# Reshaping a Minibinder Against a Putative Pterin-4-alpha-carbinolamine Dehydratase

The starting design was an 82-residue minibinder, a small protein of four helices, posed against a putative pterin-4-alpha-carbinolamine dehydratase from bacteria. Enzymes of this family help recycle the pterin cofactor used by certain hydroxylases. Nothing described here was made or tested in a laboratory: the structures, like the binding outcomes, are computed.

Target sequence: MTRRRLLDEHEIDELVEAHPRWRREGDRLVAVFDFADFTAAFAWMTAVALISERLDHHPDWSNSWNHVEVRLSTHSAGGVTDLDRAWVDAVEALELTPRT

Starting binder sequence: MSIYEELERKVKEAKDLEELLESIYEVFVNYNDPAVLPLIDMHLGMVDGYLENPPSGSEKDFEAMKSFREKLLALKEEKENQ

Structure prediction before any mutation:
Amino acid sequence: MTRRRLLDEHEIDELVEAHPRWRREGDRLVAVFDFADFTAAFAWMTAVALISERLDHHPDWSNSWNHVEVRLSTHSAGGVTDLDRAWVDAVEALELTPRT
Amino acid sequence: MSIYEELERKVKEAKDLEELLESIYEVFVNYNDPAVLPLIDMHLGMVDGYLENPPSGSEKDFEAMKSFREKLLALKEEKENQ
Repeated sequence: MTRRRLLDEHEIDELVEAHPRWRREGDRLVAVFDFADFTAAFAWMTAVALISERLDHHPDWSNSWNHVEVRLSTHSAGGVTDLDRAWVDAVEALELTPRT
Repeated sequence: MSIYEELERKVKEAKDLEELLESIYEVFVNYNDPAVLPLIDMHLGMVDGYLENPPSGSEKDFEAMKSFREKLLALKEEKENQ
């Protein structure tokens, strides 16, 4: 069983500075992704599903047309952990992830 | 080439939803790792969400998603028997 380490406030600040679409909402990270159309959104969600399975860590997300909202935390740790940071870093590195 | 790289390349090349779904299916069909089963399940969940509340005005896309759902269910059963 992998131990999850909570990020401190400085680490969360650094993460948000590195990835500005992300913000802290209580014990979670939240971001909105906008795509050109539904096909682009679905393609991106497919790539993110692969990352989520590789990390064994899955977001709470919703999709409406070309919009995807993501809410991410480590429920067992009660907050944002280094696993959440790894997930964000991997997803933001995808070529399919919008740059703005 | 890893499944991540192959899928990312194919999804970038897709011109519409039907082509995208065909590309995803092709990748899953050829992926021999048991990790394909949870990926199929995640996609079934995404597809079921779409079919429950489809965007208006796209009969073609709705039928493509229905067809994709049936193909994923059949593929899941086939993979579970391997």

In the modelled complex, the binder's first three helices did most of the work, lying over target helices that run from F38 to R54. Binder residues L20, L21 and I24 on helix 2, with H43 and M46 on helix 3, gathered around the target's F42. On helix 1, binder L7 packed on target T46 and L50, while Y4 reached L50 and R54. Farther along that helix, binder K12 formed a salt bridge with target E95, but binder E8 placed a second negative charge near that same glutamate. At the other edge, binder P55 packed on target W65.

Each candidate below changed the running best, which was replaced only when a candidate was predicted to bind better.

## L39->I

Binder L39, on helix 3, packed on the target's A49, L50 and E53. The mutation kept the side chain greasy and the same size, but moved its branch closer to the backbone. Looking at L39->I, the predicted binding verdict was unfavorable, and the running best stayed as it was. I39 still packed on target L50 and E53 but lost A49, and binder M42 lost its packing on target H58. The likely reason is that the new shape filled this spot less well.

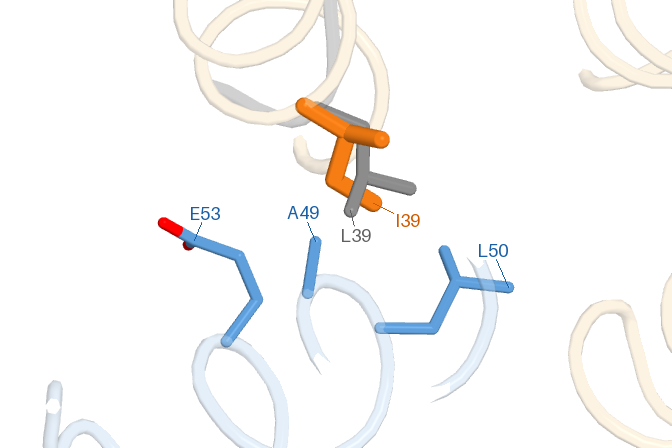
L39->I with the target's A49, L50 and E53; the old side chain is gray, the new one orange and the target's residues blue. These views use one predicted model apiece and draw its polar contacts as dashes; the discussion ignores those that don't recur across predictions.

## H43->Q

Binder H43, also on helix 3, packed on target F42 and T46 and hydrogen-bonded to T46. Glutamine is polar too, but lacks the aromatic ring. The likely effect of H43->Q was that predicted binding got neither stronger nor weaker, so the mutation was not carried forward. Q43 kept the hydrogen bond to T46 while its packing on F42 and T46 disappeared. Perhaps the retained polar contact mattered more than the ring.

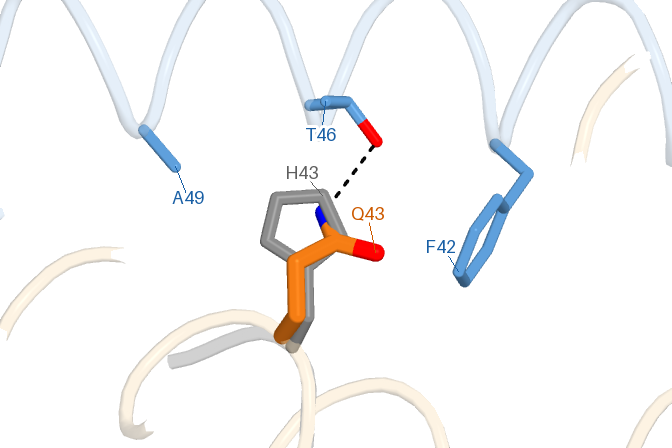
H43->Q beside the target's F42, T46 and A49.

## I24->K

Binder I24, on helix 2, packed on target F42 and T46. The mutation exchanged a greasy side chain for a long, positively charged one. Against the target, the I24->K variant was predicted to perform far worse than the running best, which was kept. K24 still packed on both residues and even gained a hydrogen bond to T46. Contacts alone therefore do not explain the drop; a plausible cause is the cost of placing a charge in greasy surroundings. On helix 1, binder Y4 and E8 also lost their hydrogen bonds to the target's backbone.

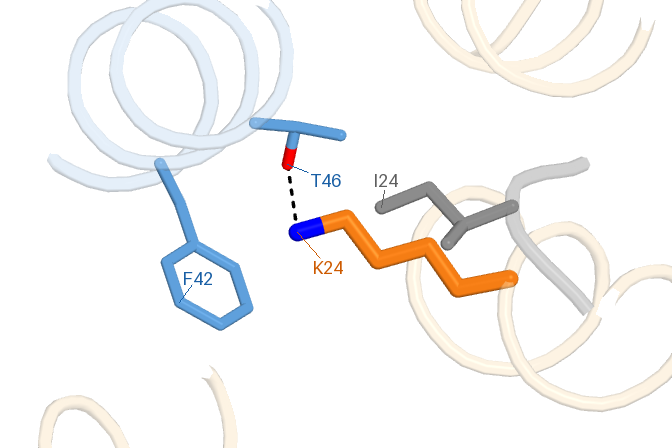
I24->K beside the target's F42 and T46.

## L20->I

Binder L20, on helix 2, packed on target T39, F42 and A43. As at position 39, the mutation swapped leucine for its isomer. Looking at L20->I, the predicted binding verdict was unfavorable, and the running best was unchanged. I20 packed only on T39. Binder L17 and V47 picked up contacts with target T39 and F42 respectively, but binder L7 lost L50 and K12 lost L96. The poorer reach toward F42 and A43 probably contributed.

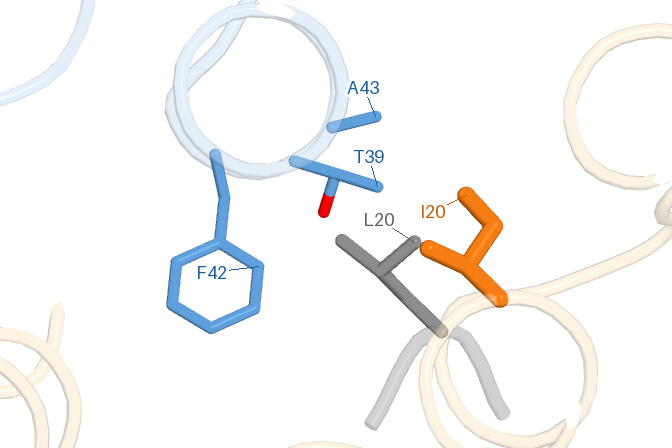
L20->I with the target's T39, F42 and A43.

## L20->R

The next candidate returned to binder L20 and its packing on target T39, F42 and A43, this time bringing in a long, positively charged side chain. The likely effect of L20->R was that predicted binding got much weaker, and L20 was retained. The model gave no trustworthy placement of the complex, so new contacts cannot be read from it. The result is consistent with a charge being poorly suited to a spot that leucine filled with greasy packing.

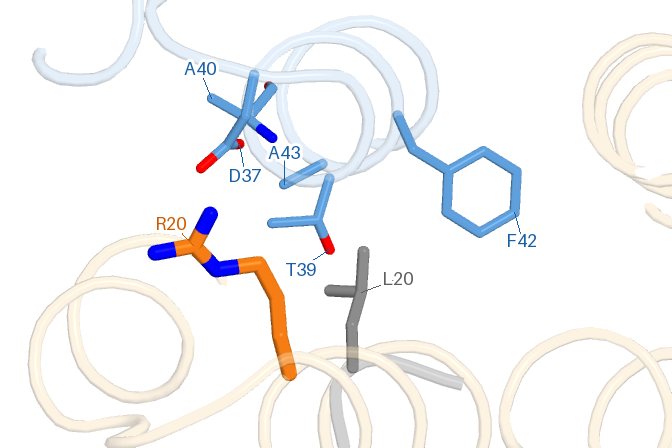
L20->R with the target's D37, T39, A40, F42 and A43.

## Y4->F

Binder Y4, near the start of helix 1, packed on target L50 and R54, and its side chain hydrogen-bonded to the backbone of L50. The mutation removed only the hydroxyl group. Against the target, the Y4->F variant was predicted to perform better than the running best, and F4 was carried forward. F4 packed on L50 without the hydrogen bond, while binder M46 gained packing on target W61. Some contacts made by binder E8 and V11 were lost. The hydroxyl was evidently not essential in the model, though the contacts do not fully explain the gain.

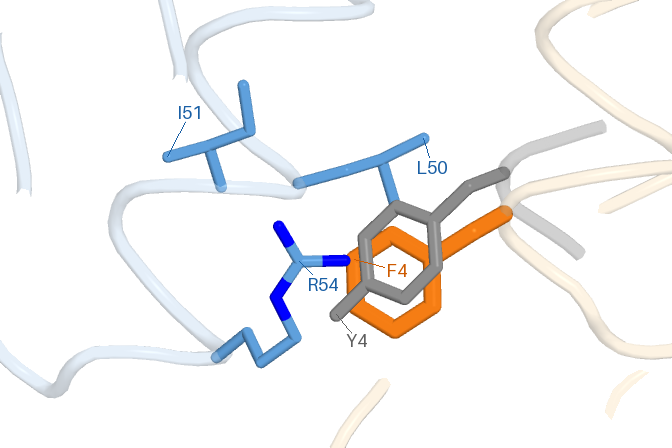
Y4->F with the target's L50, I51 and R54.

## K12->L

Binder K12, on helix 1, formed a salt bridge with target E95 and packed on L96. Leucine could offer packing there but no charge. Looking at K12->L, the predicted binding verdict was neutral, and the running best kept its lysine. L12 packed on both E95 and L96. Greasy contact may have made up for the lost charge pairing.

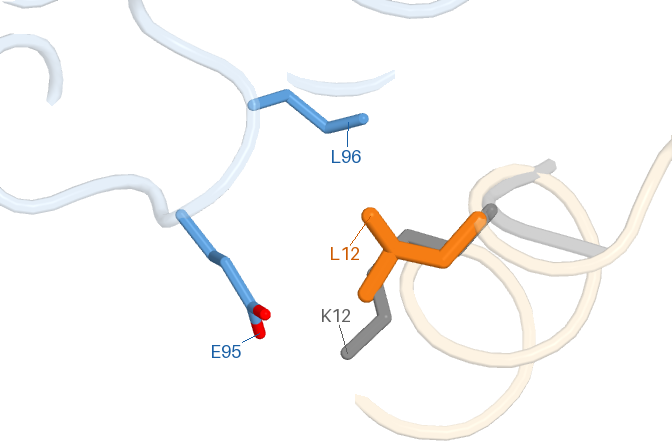
K12->L beside the target's E95 and L96.

## M46->N

Binder M46, on helix 3, packed on target F42, M45 and W61, a largely greasy, aromatic patch. Asparagine is shorter and polar. The likely effect of M46->N was that predicted binding got much weaker, so methionine stayed. N46 made only marginal contact with the same three residues, and binder M42 lost its packing on target H58. The lost greasy packing is a reasonable explanation.

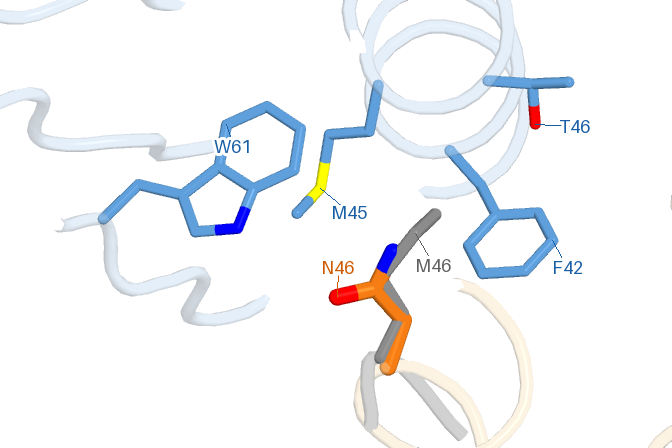
M46->N among the target's F42, M45, T46 and W61.

## E8->Y with G49->E

This candidate carried two mutations. Binder E8, on helix 1, sat close to target E95, like charge facing like charge. Binder G49, on helix 3, had no steady target contact. Against the target, the variant with E8->Y and G49->E was predicted to perform better than the running best, and both mutations were carried forward. Y8 packed on target A47, L94 and L96, and its side chain hydrogen-bonded to the backbone of E95 and L96. E49 packed on S62 and N63, with a side-chain hydrogen bond to the backbone of N63. Relief of the charge clash and the new contacts may all have helped, but the two mutations were not separated, so neither can claim the gain.

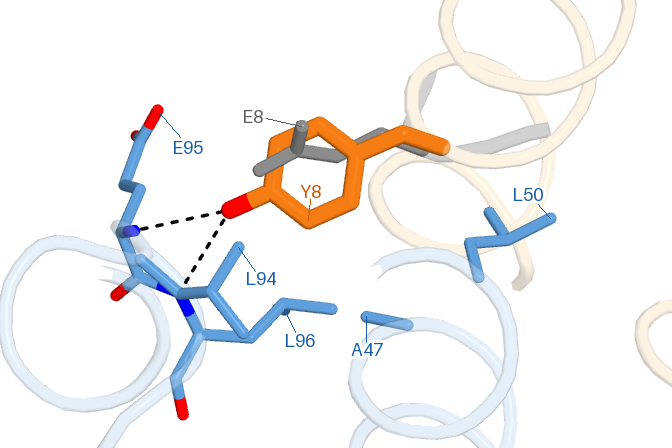
E8->Y with the target's A47, L50, L94, E95 and L96.

## F4->Y

Binder F4, gained earlier on helix 1, now packed on target L50 and R54. This mutation put the hydroxyl back. Looking at F4->Y, the predicted binding verdict was neutral, and F4 was kept. Y4 packed on L50 but lost R54, and its former hydrogen bond did not return. The aromatic ring, common to both residues, may be what matters most here; the earlier advantage of phenylalanine seems to depend on the rest of the design.

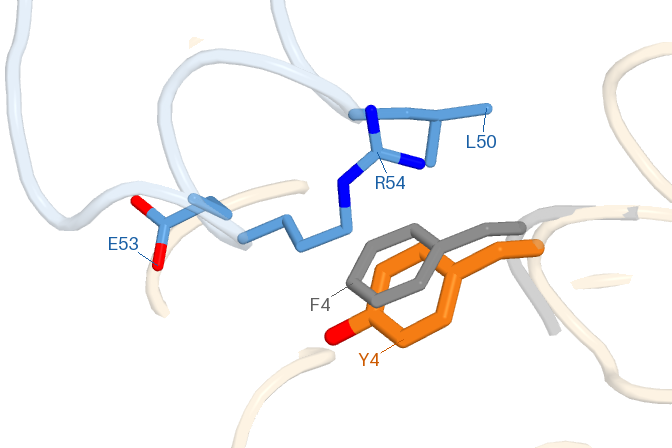
F4->Y beside the target's L50, E53 and R54.

## K12->W

Binder K12 still held its salt bridge to target E95 and its packing on L96. Tryptophan replaced the flexible charged chain with a large aromatic one. The likely effect of K12->W was that predicted binding got much weaker, and the running best was unchanged. W12 packed on target E95 and T97 instead, and neighboring binder Y8 lost its hydrogen bond to the backbone of L96. Since leucine had been tolerated here, tryptophan's bulk is a likelier culprit than the missing charge.

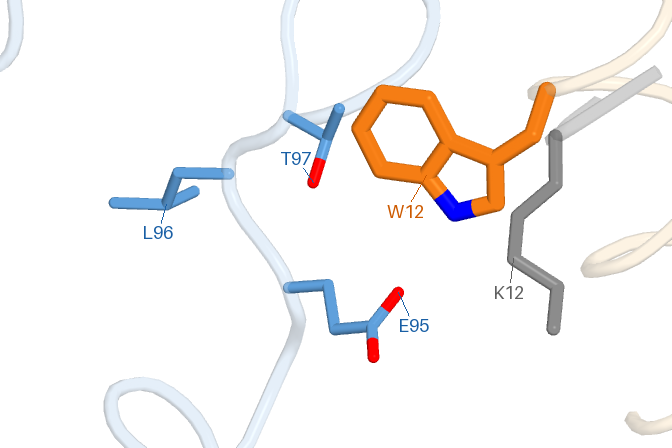
K12->W with the target's E95, L96 and T97.

## M46->Y

Binder M46 again packed on target F42, M45 and W61. Unlike asparagine, tyrosine brought a large aromatic ring. Against the target, the M46->Y variant was predicted to perform far worse than the running best, so M46 remained. Y46 kept all three packing partners, added A49 and hydrogen-bonded to the backbone of M45. Only binder V47 lost a contact, with F42. The contacts do not explain this result.

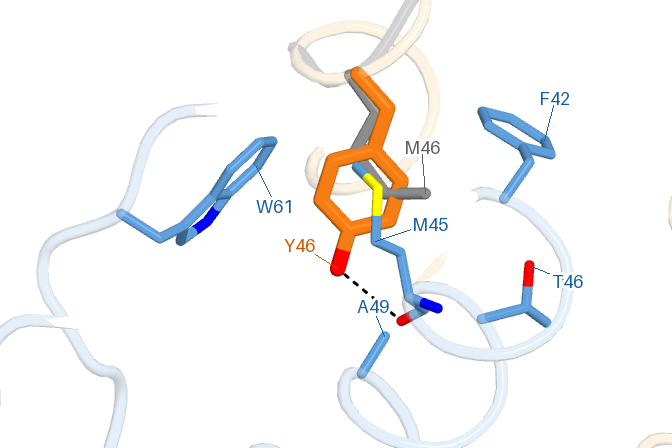
M46->Y among the target's F42, M45, T46, A49 and W61.

## R9->E with A64->L

Binder R9, on helix 1, and A64, on helix 4, both lacked steady contact with the target. One mutation reversed a charge; the other enlarged a small greasy residue. Looking at R9->E with A64->L, the predicted binding verdict was neutral, and neither mutation was adopted. Both new side chains also lacked steady target contact, which fits the small combined effect, although opposing effects cannot be excluded.

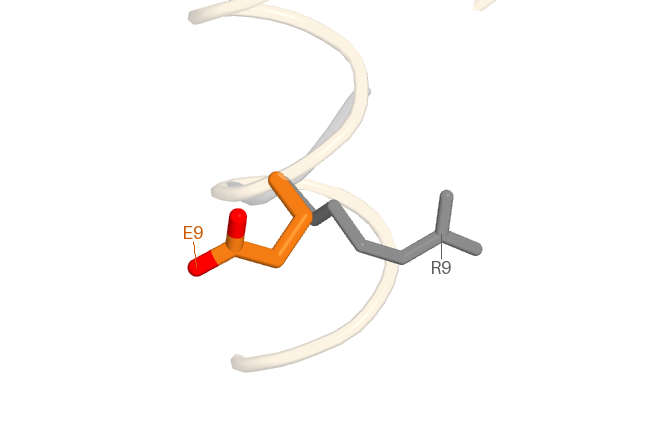
R9->E, with no target residue close enough to be drawn.

## L7->F

Binder L7, on helix 1, packed on target T46 and L50. Phenylalanine offered a larger, aromatic side chain. The likely effect of L7->F was that predicted binding got much weaker, and leucine was kept. F7 touched more of the target, packing on A43, T46, A47 and L50. Yet binder Y8 lost both hydrogen bonds to the target's backbone, and K12 lost its packing on L96. The extra bulk may have disturbed these neighbors.

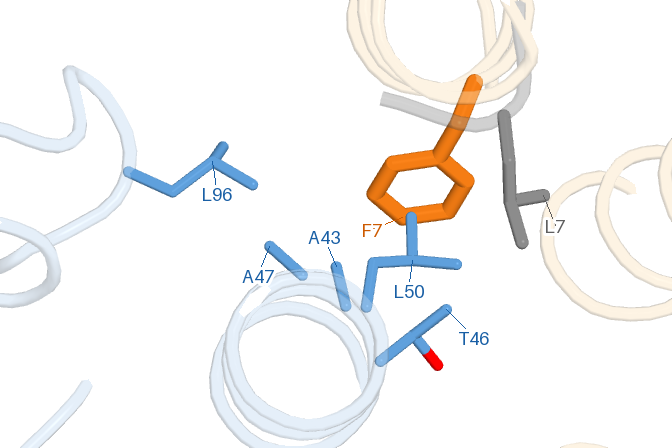
L7->F with the target's A43, T46, A47, L50 and L96.

## D16->Y with L39->V

Binder D16, in a loop, made only marginal contact with target T39, while L39, on helix 3, packed on A49, L50 and E53. Against the target, the variant with D16->Y and L39->V was predicted to perform far worse than the running best, and both original residues stayed. Y16 remained marginal at T39. V39 kept L50 and E53 but lost A49, just as isoleucine had. Valine's smaller size may have hurt, but the pair was not separated, so the blame cannot be assigned.

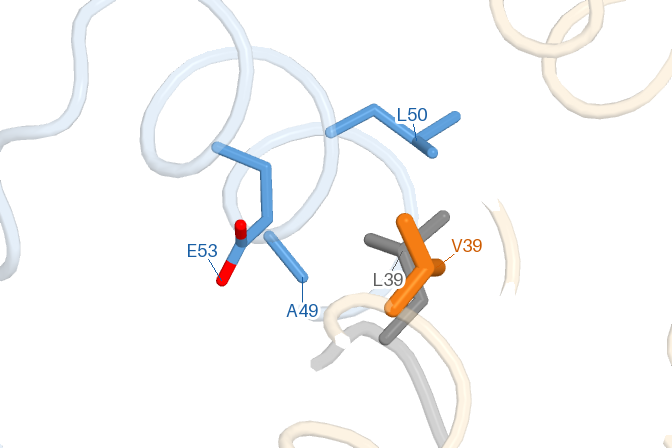
L39->V with the target's A49, L50 and E53.

## Y8->M with Y50->H

Binder Y8, on helix 1, packed on target A47, L94 and L96 and hydrogen-bonded to the backbone of E95 and L96. Binder Y50, on helix 3, packed on F38. Looking at Y8->M with Y50->H, the predicted binding verdict was strongly unfavorable, and both tyrosines remained. M8 kept L94 and L96 but lost A47 and both hydrogen bonds; H50 still packed on F38. Methionine cannot replace those side-chain hydrogen bonds, a possible contributor, though the mutations were not tried apart.

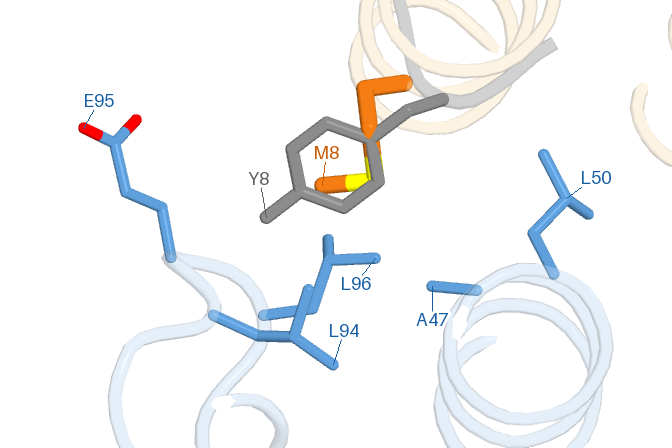
Y8->M with the target's A47, L50, L94, E95 and L96.

## E22->D

Binder E22, on helix 2, had no steady target contact. Aspartate kept its negative charge on a shorter side chain. The likely effect of E22->D was that predicted binding got neither stronger nor weaker, and the running best kept E22. D22 made no steady contact either, in keeping with a position away from the interface.

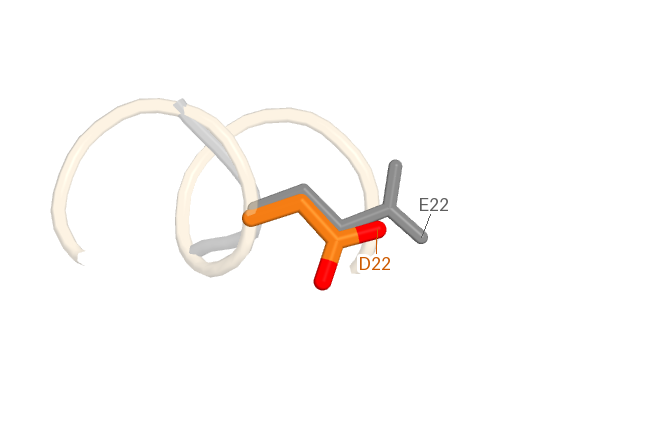
E22->D, with no target residue close enough to be drawn.

## M42->Y

Binder M42, on helix 3, packed on target A49, S52 and H58. Tyrosine replaced its flexible chain with a bulkier ring. Against the target, the M42->Y variant was predicted to perform far worse than the running best, so methionine stayed. Y42 packed on H58 and W61 but lost A49 and S52. Binder M46 lost W61, and E49 lost its packing on S62 and N63. The ring may have been too bulky to fit without disturbing its neighbors.

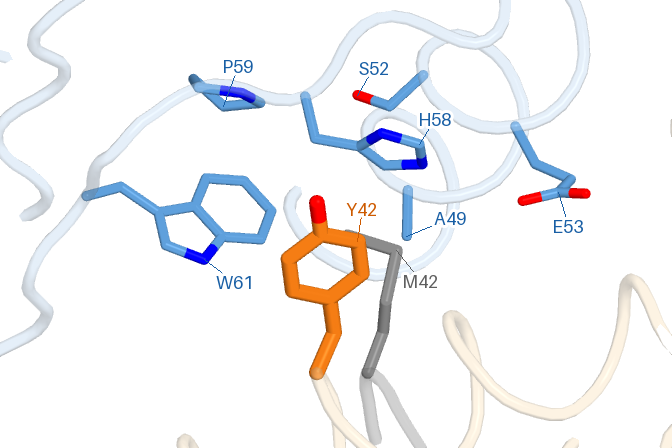
M42->Y with the target's A49, S52, E53, H58, P59 and W61.

## E49->W with M65->A

Binder E49, on helix 3, packed on target S62 and N63 and hydrogen-bonded to the backbone of N63. Binder M65, on helix 4, packed on F38 and F42. Looking at E49->W with M65->A, the predicted binding verdict was neutral, and neither mutation was adopted. W49 packed on M45, W61, S62 and N63 without the hydrogen bond, while A65 lost steady target contact. Gains at one site may have offset losses at the other, but this pair cannot show it.

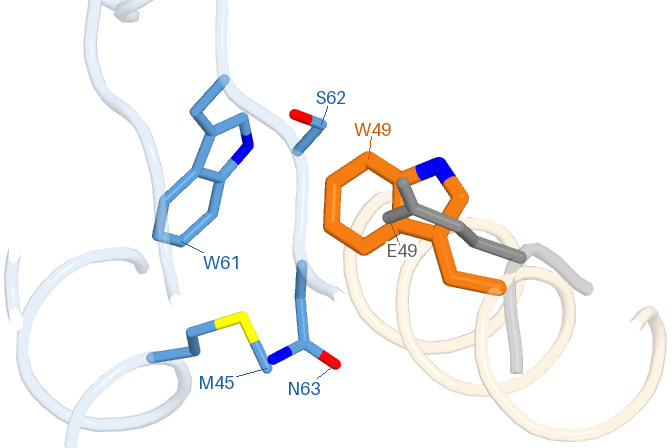
E49->W with the target's M45, W61, S62 and N63.

## The overall best design

The overall best was the running best with Y4->F, E8->Y and G49->E. It was predicted to bind far better than the starting design, with a confidently modelled interface.

Final binder sequence: MSIFEELYRKVKEAKDLEELLESIYEVFVNYNDPAVLPLIDMHLGMVDEYLENPPSGSEKDFEAMKSFREKLLALKEEKENQ

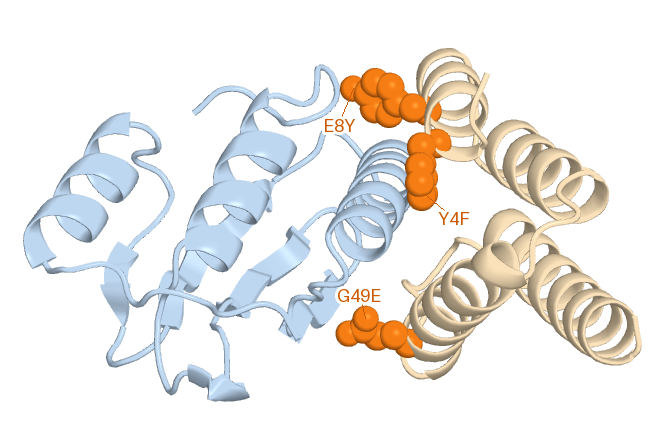
The whole final complex, with the target pale blue, the binder pale orange and the side chains that differ from the start as orange spheres.

## What this target wants from a binder

The predictions favor a greasy, closely fitted center around the target's F42, T46 and L50. Binder positions 7 and 20 favored leucine over every alternative tried, and position 24 favored isoleucine over lysine. Leucine also looked best at 39, although the valine result there came with a second mutation. Methionine was preferred at 42 and 46, where tyrosine fared badly despite making contacts of its own. More contacts did not guarantee stronger predicted binding.

Around the rim, the predictions favor more varied chemistry. Position 4 suited an aromatic residue, with phenylalanine at least as good as tyrosine. Near target E95, a tyrosine at position 8 looked promising and a negative charge less so, with the caveat that position 8 was never changed alone. Position 12 accepted lysine or leucine but not tryptophan, and position 43 accepted histidine or glutamine. Glutamate at 49 offered a polar contact with target N63, but its separate value remains unknown.

The main things to avoid, then, are charges in the greasy center and bulky rings forced into closely packed positions. Changes at positions without target contact, such as 22, offered little to gain.